Client: An arginine projects from a helix at this site on the hydrogenase expression/formation protein from Sutterellaceae. How does my 64-residue minibinder sit around it?

Target: MPKAFNAVTAQINQLDMASHPVFKRLFGEAGFQWLTSQELENFITLDGLKMLVFADDPNERKTTLDIAVIAPELKKAFNGALTATAWADFKESRSMAARWGLRSMPVVAIFRNKDLLGAVQGLKPWDEYCSLLSEIVIRNKPVVRTIAIMPVEKQNSCDC

Starting binder: SYSFKEIYEKLKDKIEEIGKNKGMFVWEMIEILKKEAMKLGVPEEEAEELAIDFVAYILRNKRQ

The predicted pose of the binder on its target:
Amino acid sequence: MPKAFNAVTAQINQLDMASHPVFKRLFGEAGFQWLTSQELENFITLDGLKMLVFADDPNERKTTLDIAVIAPELKKAFNGALTATAWADFKESRSMAARWGLRSMPVVAIFRNKDLLGAVQGLKPWDEYCSLLSEIVIRNKPVVRTIAIMPVEKQNSCDC
Amino acid sequence: SYSFKEIYEKLKDKIEEIGKNKGMFVWEMIEILKKEAMKLGVPEEEAEELAIDFVAYILRNKRQ
């Protein structure tokens, strides 16, 4: 039973990761892309607001299933504001996340174009995810200040 | 087939009980609700899909 059983079990566990109903739903109806390091640069440079989840292998960390249920609900809460969503390959998640100093799994990271706007590290309750993610987006929302040197007061377009 | 609404009505007390349990992992919630749905005659694979939907509902309504 020892070594031969362990080798078979490890191989079966690797084959089962994407087949769990939670992940089938995640990569199907919920529209998350499975993302490897080879695809990372292309994904983060897509236009718009993107969500990328980094997480440990669910066979090694049971709370990965928690975030796999939560992430689709977070996508829905953005009400169409996310142009793309992805889930990092379990084996590469930690090395990919380390690029931005993100080490406490699971991570929900928000990108705008190629910039990391912010991330929520560690498993959080729903209301905390919503408030933290909202703050990340609002804090980094493009602000069209009057950067043109022009007499805004002469415009009187708003309140004068 | 088994509708979310029909099974929810039969399990709503259990769903609320689970939602009040602050120490329970989501995968545990799924297992409990899957078994409860199977007791009502829902086939295993469909029961698991419903259980995930119930847990998603719990998570959006849970207070911390």
């Amino acid at each position: 039973m020892p070594k031969a059983f362990n080798a078979v079990t490890a191989q079966i566990n690797q084959l089962d990761m994407a087949s769990h109903p939670v992940f089938k739903r995640l990569f199907g109806e919920a529209g998350f892309q499975w993302l490897t390091s080879q695809e990372l640069e292309n994904f983060i440079t897509l236009d718009g607001l993107k969500m990328l989840v980094f997480a440990d292998d669910p066979n090694e960390r049971k709370t990965t299933l928690d975030i796999a249920v939560i992430a689709p609900e977070l996508k829905k809460a953005f009400n169409g504001a996310l142009t793309a969503t992805a889930w990092a390959d379990f084996k590469e998640s930690r090395s990919m996340a380390a690029r931005w100093g993100l080490r406490s799994m699971p991570v929900v990271a928000i990108f705008r174009n190629k910039d990391l706007l912010g991330a929520v590290q560690g498993l959080k309750p729903w209301d905390e995810y919503c408030s933290l993610l909202s703050e990340i987006v609002i804090r980094n929302k493009p602000v069209v200040r009057t950067i043109a040197i022009m007499p805004v007061e002469k415009q009187n377009s708003c309140d004068c | 087939s088994y509708s979310f609404k029909e099974i929810y009505e039969k399990l709503k007390d259990k769903i609320e009980e689970i939602g009040k349990n602050k120490g329970m992992f989501v995968w545990e919630m799924i297992e409990i609700l899957k078994k409860e749905a199977m007791k009502l005659g829902v086939p295993e694979e469909e029961a698991e899909e419903l259980a995930i939907d119930f847990v998603a509902y719990i998570l959006r309504n849970k207070r911390q």

Consultant: The structures and binding effects here all come from computation, not measurement. That arginine, the target's Arg25, forms a salt bridge with binder Asp53, while binder Ile52 lies against it and the neighbouring Pro21 and Val22. The binder's Val26 meets target Asp66 and Val69, its Leu59 covers Val69 and Ile70, and its Arg60 pairs with Glu73.

Client: What does A56M do in the binder's third helix?

Consultant: It is predicted to impair binding. Ala56 rests against target Glu73, whereas methionine only grazes Arg25, Val69, Pro72 and Glu73, and the binder shifts. A snug contact seems to be traded for loose ones. The starting design remains the parent, the one each mutant is built on and compared with.

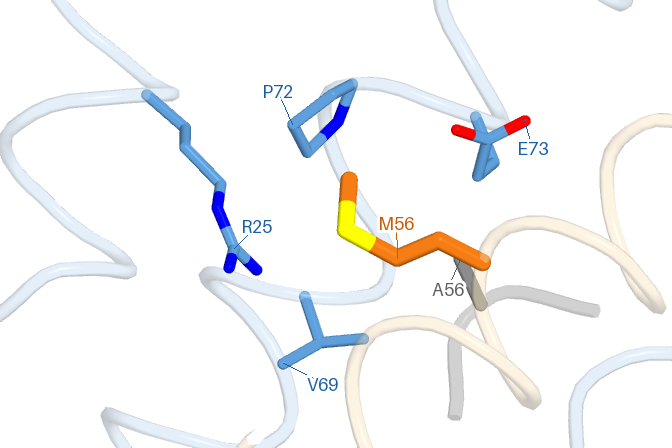
A56M is shown with the old side chain gray, the new one orange, and target Arg25, Val69, Pro72 and Glu73 blue. Each close-up shows one of several predicted models, with close polar atoms joined by dashes; only those that persist from model to model count as bonds in the text.

Client: And V26N, in the second helix?

Consultant: Binding is predicted to diminish sharply. Asparagine keeps valine's backbone hydrogen bond to target Asp66 and adds a bond to that residue's backbone, but loses Val69. Binder Leu59 also leaves target Ile70. The extra hydrogen bond apparently cannot repay the lost nonpolar packing.

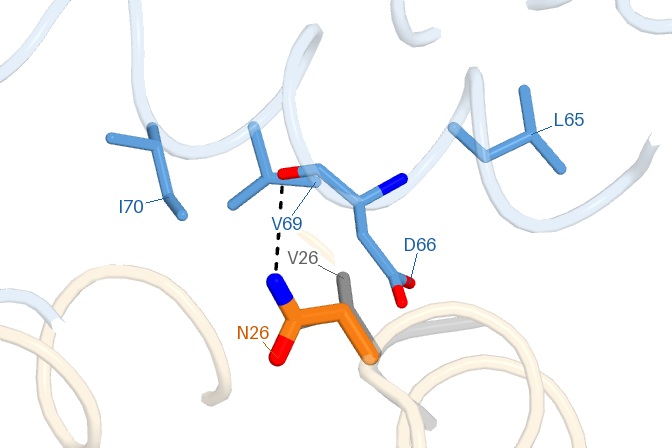
V26N is shown beside target Leu65, Asp66, Val69 and Ile70.

Client: What about Y8F, in the first helix?

Consultant: This substitution is predicted to improve binding, and the mutant becomes the parent. It removes a hydroxyl, but neither ring has a steady contact with the target, so contacts at this position don't explain the gain.

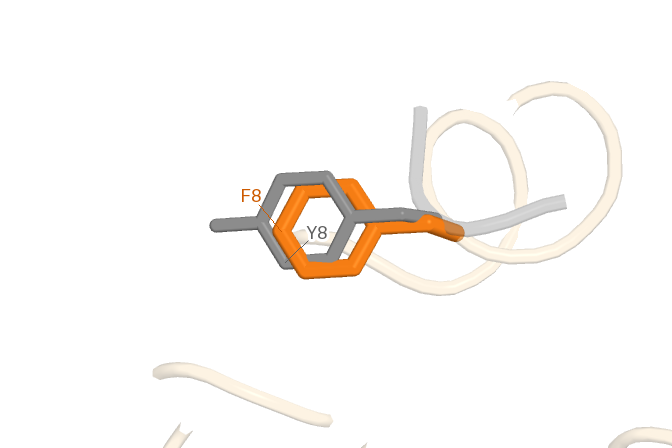
Y8F is shown with no target residue near enough to draw.

Client: How does E48H+E49V+I52E fare, along the third helix?

Consultant: It is predicted to impair binding severely. In the parent, Glu48 touches target Pro21, Glu49 forms a salt bridge with Arg25, and Ile52 covers Pro21, Val22 and Arg25. The mutant cannot be placed reliably on the target. Losing the bridge and putting a charge on a nonpolar patch are plausible causes, but no single substitution can be blamed.

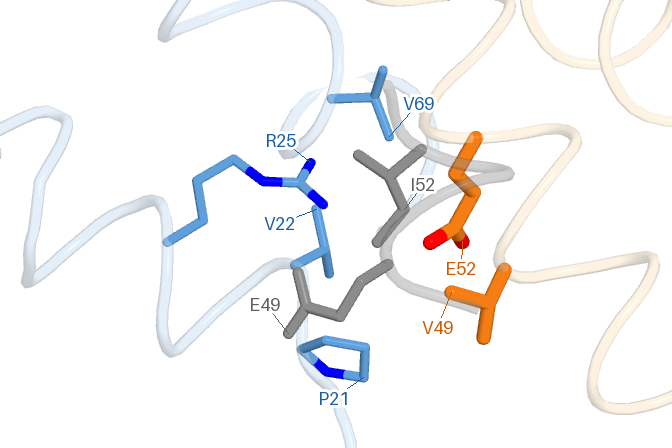
I52E and E49V are shown with target Pro21, Val22, Arg25 and Val69.

Client: What happens with W27S, in the second helix?

Consultant: That is predicted to diminish binding greatly. Trp27 lies against target Lys62, Thr63 and Leu65. Serine hydrogen-bonds to Asp66 but gives up that packing, the binder shifts, and its Glu49 loses target Arg25. In this parent, the large ring probably helps hold the orientation.

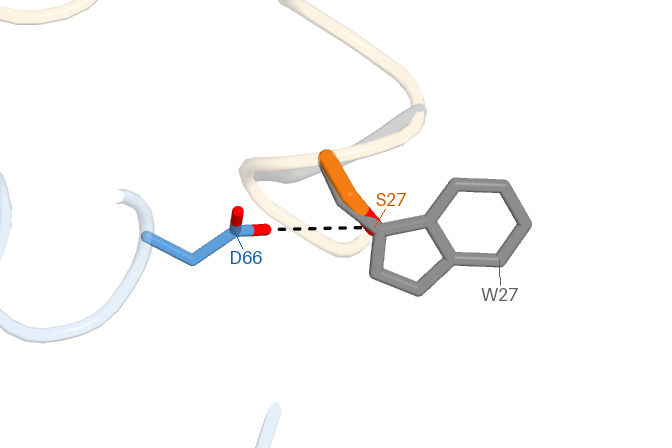
W27S is shown near target Asp66, with the old binder laid onto the new pose.

Client: And E49Y, in the third helix?

Consultant: It is predicted to impair binding strongly. Tyrosine touches target Pro21 and Arg25, but Glu49's salt bridge and backbone hydrogen bond to Arg25 are gone. A neutral ring seems a poor replacement for an acid beside that positive charge.

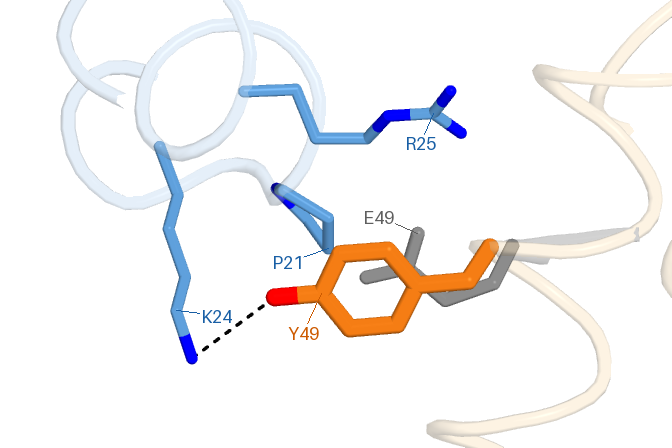
E49Y is shown with target Pro21, Lys24 and Arg25.

Client: What does A56Y give?

Consultant: Binding is predicted to diminish. Tyrosine keeps alanine's contact with target Glu73, reaches Val69 and hydrogen-bonds to its backbone. However, binder Leu59 loses target Ile70, so the new contacts may come at a neighbour's expense.

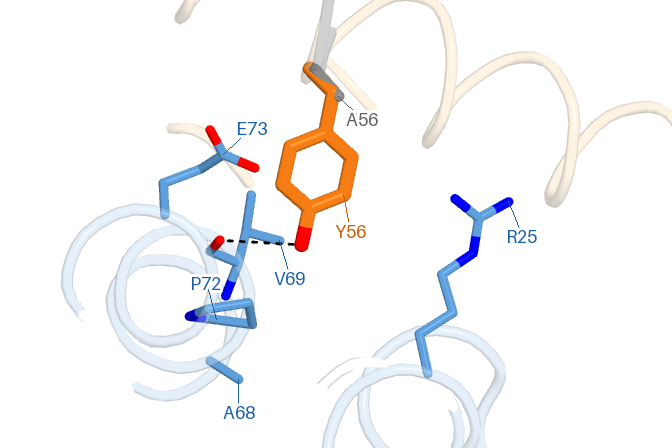
A56Y is shown among target Arg25, Ala68, Val69, Pro72 and Glu73.

Client: How about E49F?

Consultant: Phenylalanine is predicted to impair binding greatly. Like tyrosine, it leans on target Pro21 and Arg25 without glutamate's polar bonds, and binder Ile52 also slips off Arg25. Both rings fare poorly, which points to the missing charge rather than tyrosine's hydroxyl.

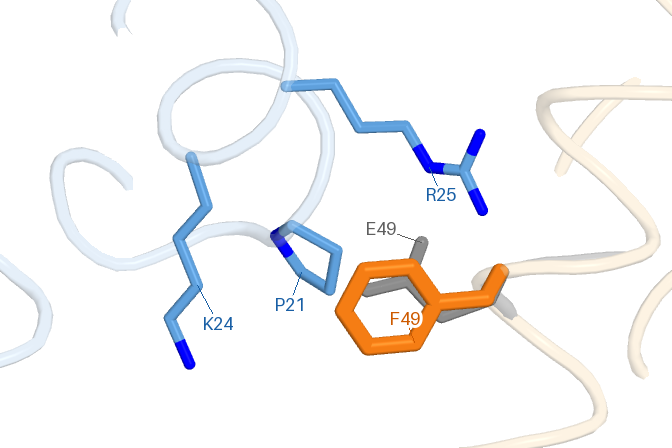
E49F is shown with target Pro21, Lys24 and Arg25, the old binder laid onto the new pose.

Client: What comes of E49M+L59W+Q64H?

Consultant: Together they are predicted to diminish binding. Met49 touches target Arg25 but cannot pair with its charge. Further along the third helix, Trp59 keeps target Ile70 and exchanges Val69 for Asp66 and Leu123. The binder's terminal residue 64 has no steady contact either way. The lost salt bridge is a reasonable suspect, though the effects can't be separated.

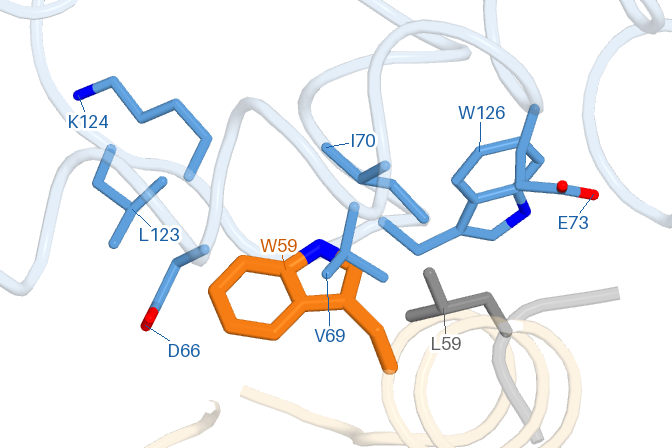
L59W is shown with target residues including Asp66, Val69, Ile70 and Leu123.

Client: And F25Y, in the loop before the second helix?

Consultant: The added hydroxyl is predicted to impair binding. The ring keeps target Thr63 and Leu123 and gains Asp66, but binder Glu49 loses its salt bridge to Arg25. That distant loss may matter, as the local contacts offer no clear reason.

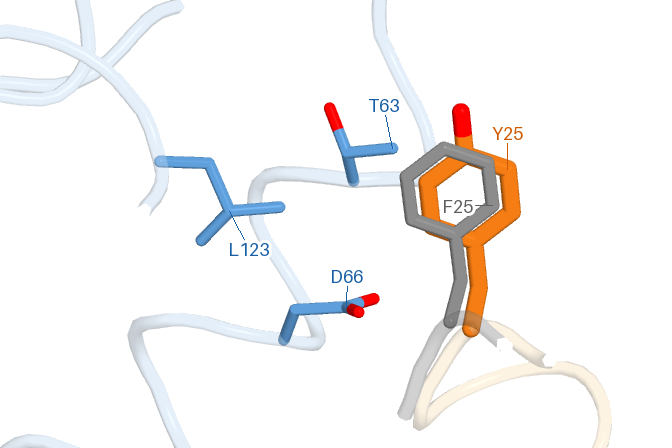
F25Y is shown beside target Thr63, Asp66 and Leu123.

Client: What is the effect of V26E?

Consultant: It is predicted to diminish binding steeply. Glutamate keeps the backbone hydrogen bond but brings its negative charge close to target Asp66, and it touches Ile70 in place of Val69. Binder Glu49 also loses its bonds to Arg25. Repulsion probably contributes, but neutral asparagine fares badly too, suggesting that this position needs a nonpolar side chain.

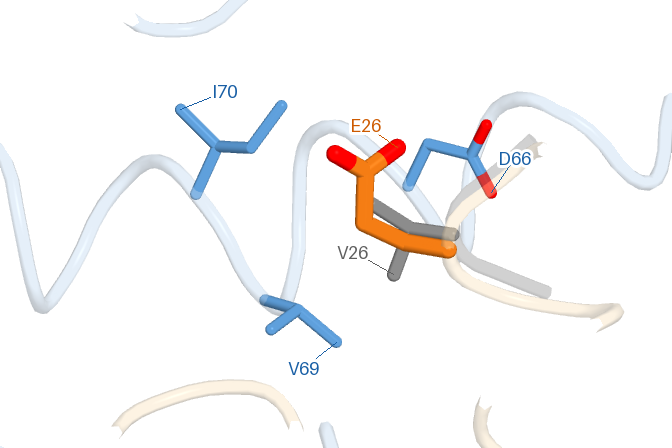
V26E is shown with target Asp66, Val69 and Ile70.

Client: How does I30F do, in the second helix?

Consultant: It is predicted to boost binding and is carried forward. Ile30 only brushes target Val22 and Val69, while phenylalanine settles against His20 and Pro21, whose rings suit an aromatic partner. The binder shifts, bringing its Val55 onto target Val69 and its Arg63 onto Asp127. The gain may reflect both the longer reach and the new seating.

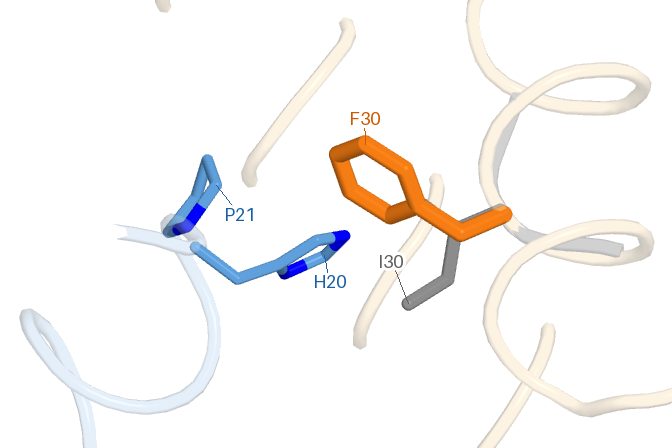
I30F is shown with target His20 and Pro21, the old binder laid onto the new pose.

Client: What about W27R on this parent?

Consultant: Arginine is predicted to impair binding severely. Trp27 now lies on target Met17 and Leu65, and the mutant has no dependable placement. A positive charge may be unwelcome by those nonpolar residues and the nearby Lys62, but that is only inference.

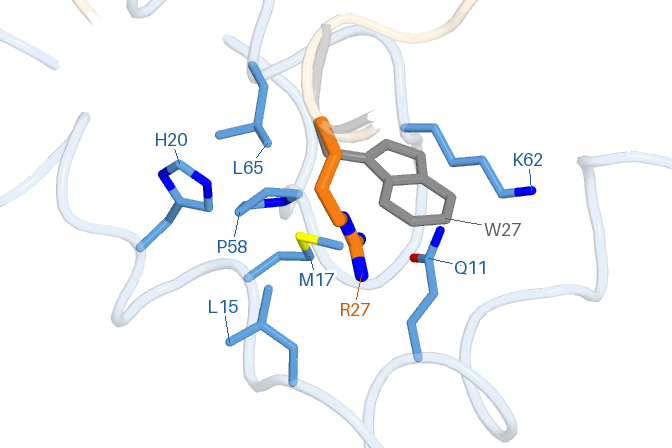
W27R is shown laid onto the earlier design's pose, near target residues including Met17, Lys62 and Leu65.

Client: And D53R, in the third helix?

Consultant: Reversing that charge is predicted to diminish binding. Asp53 pairs with target Arg25, whereas arginine finds no steady contact, as might be expected of like charges. Binder Glu49 also loses its backbone hydrogen bond to Arg25, and binder Arg63 its packing against Asp127.

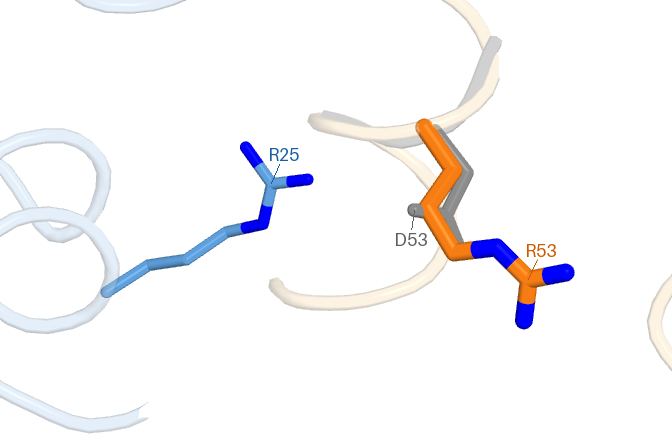
D53R is shown beside target Arg25.

Client: What does W27S+M38L+K62M do?

Consultant: The combination is predicted to improve binding, and all three substitutions enter the parent. Ser27 only skims target Met17 and Leu65, which tryptophan covers, and binder Arg63 loses its salt bridge to Asp127. Binder positions 38 and 62, in the second and third helices, have no steady target contact before or after. The contacts therefore don't explain the gain, and no one substitution earns the credit. W27S alone does badly in an earlier parent, so perhaps Phe30 or the accompanying substitutions make the tryptophan dispensable.

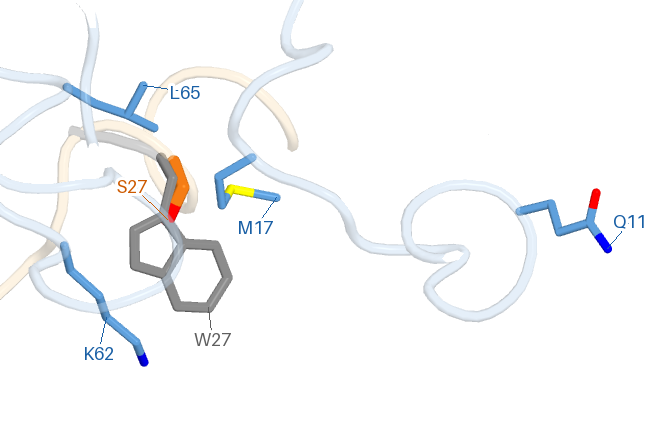
W27S is shown with target Gln11, Met17, Lys62 and Leu65.

Client: How about E45L, in the third helix?

Consultant: Predicted binding is essentially unchanged, and the parent stays. Neither glutamate nor leucine engages the target steadily here, which fits the lack of effect.

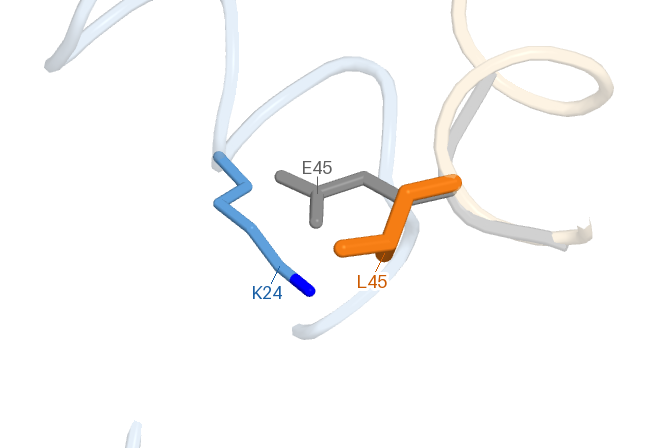
E45L is shown near target Lys24.

Client: What happens with A56W?

Consultant: It is predicted to leave binding about the same, so it is not kept. Tryptophan extends beyond target Glu73 to Val69, Ile70 and Trp126, but binder Arg60 loses its packing and salt bridge with Glu73. The gains and losses may cancel. Although the parent differs, this suggests that bulk alone doesn't explain the methionine and tyrosine results.

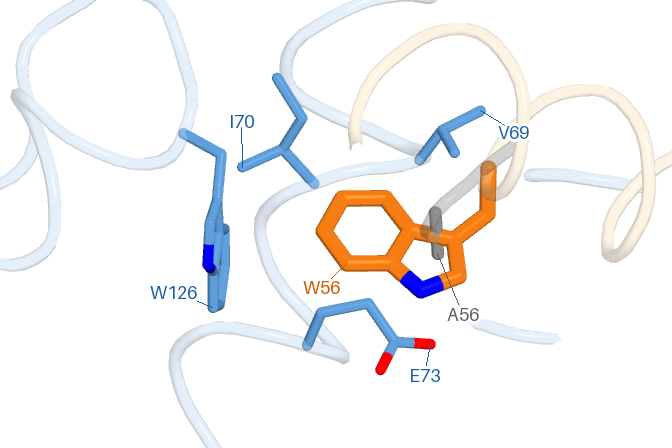
A56W is shown among target Val69, Ile70, Glu73 and Trp126.

Client: And E49D?

Consultant: Binding is predicted to hold about level, and Glu49 stays. Aspartate preserves the salt bridge and backbone hydrogen bond to target Arg25. It also avoids glutamate's close approach to target Glu29, with no evident benefit. Charge seems to matter more than length here.

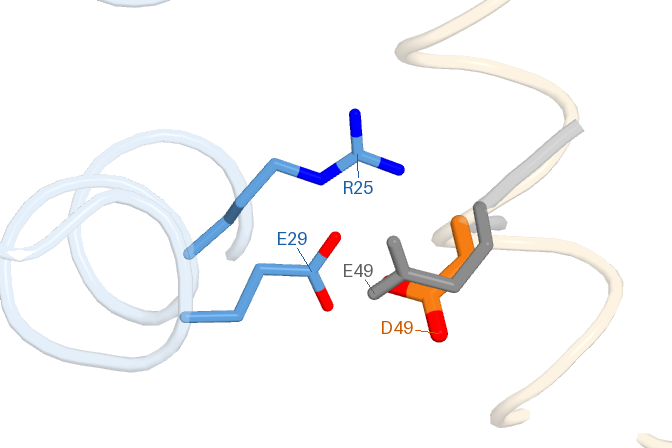
E49D is shown with target Arg25 and Glu29.

Client: Which design comes out best overall?

Consultant: The one carrying Y8F+W27S+I30F+M38L+K62M, which is predicted to improve binding greatly over the start and has a confidently modelled interface.

Its sequence is: SYSFKEIFEKLKDKIEEIGKNKGMFVSEMFEILKKEALKLGVPEEEAEELAIDFVAYILRNMRQ

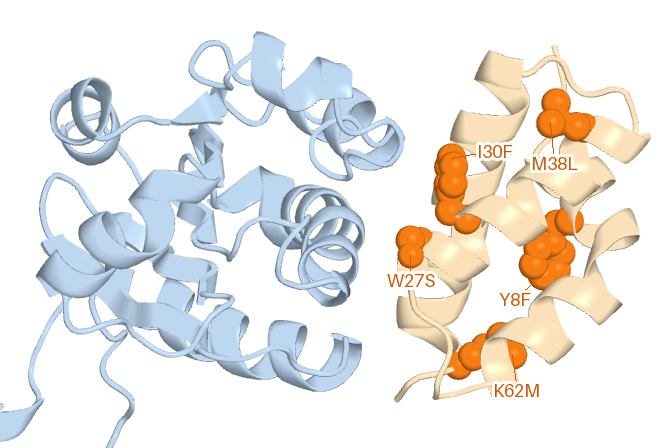
The final complex is shown with the target pale blue, the binder pale orange, and side chains that differ from the start as orange spheres.

Client: So what does this target want from a binder?

Consultant: The predictions favor acids at binder positions 49 and 53 facing target Arg25, with either glutamate or aspartate at 49. They also favor nonpolar packing: a compact Val26 against target Leu65 and Asp66, and an aromatic Phe30 on His20 and Pro21. The best design also places Ile52 over target Pro21 and Val22, Val55 and Leu59 on the patch formed by Val69 and Ile70, and Arg60 against Glu73, though no mutant tests these singly.

They disfavor polar or acidic side chains at binder position 26, aromatic rings at 49, arginine at 27 or 53, and tyrosine at 25. None of the larger residues tried at 56 beats alanine, and serine at 27 is favored only in the company of other substitutions. Across these models, extra contacts tend not to pay when they cost an existing salt bridge or nonpolar fit.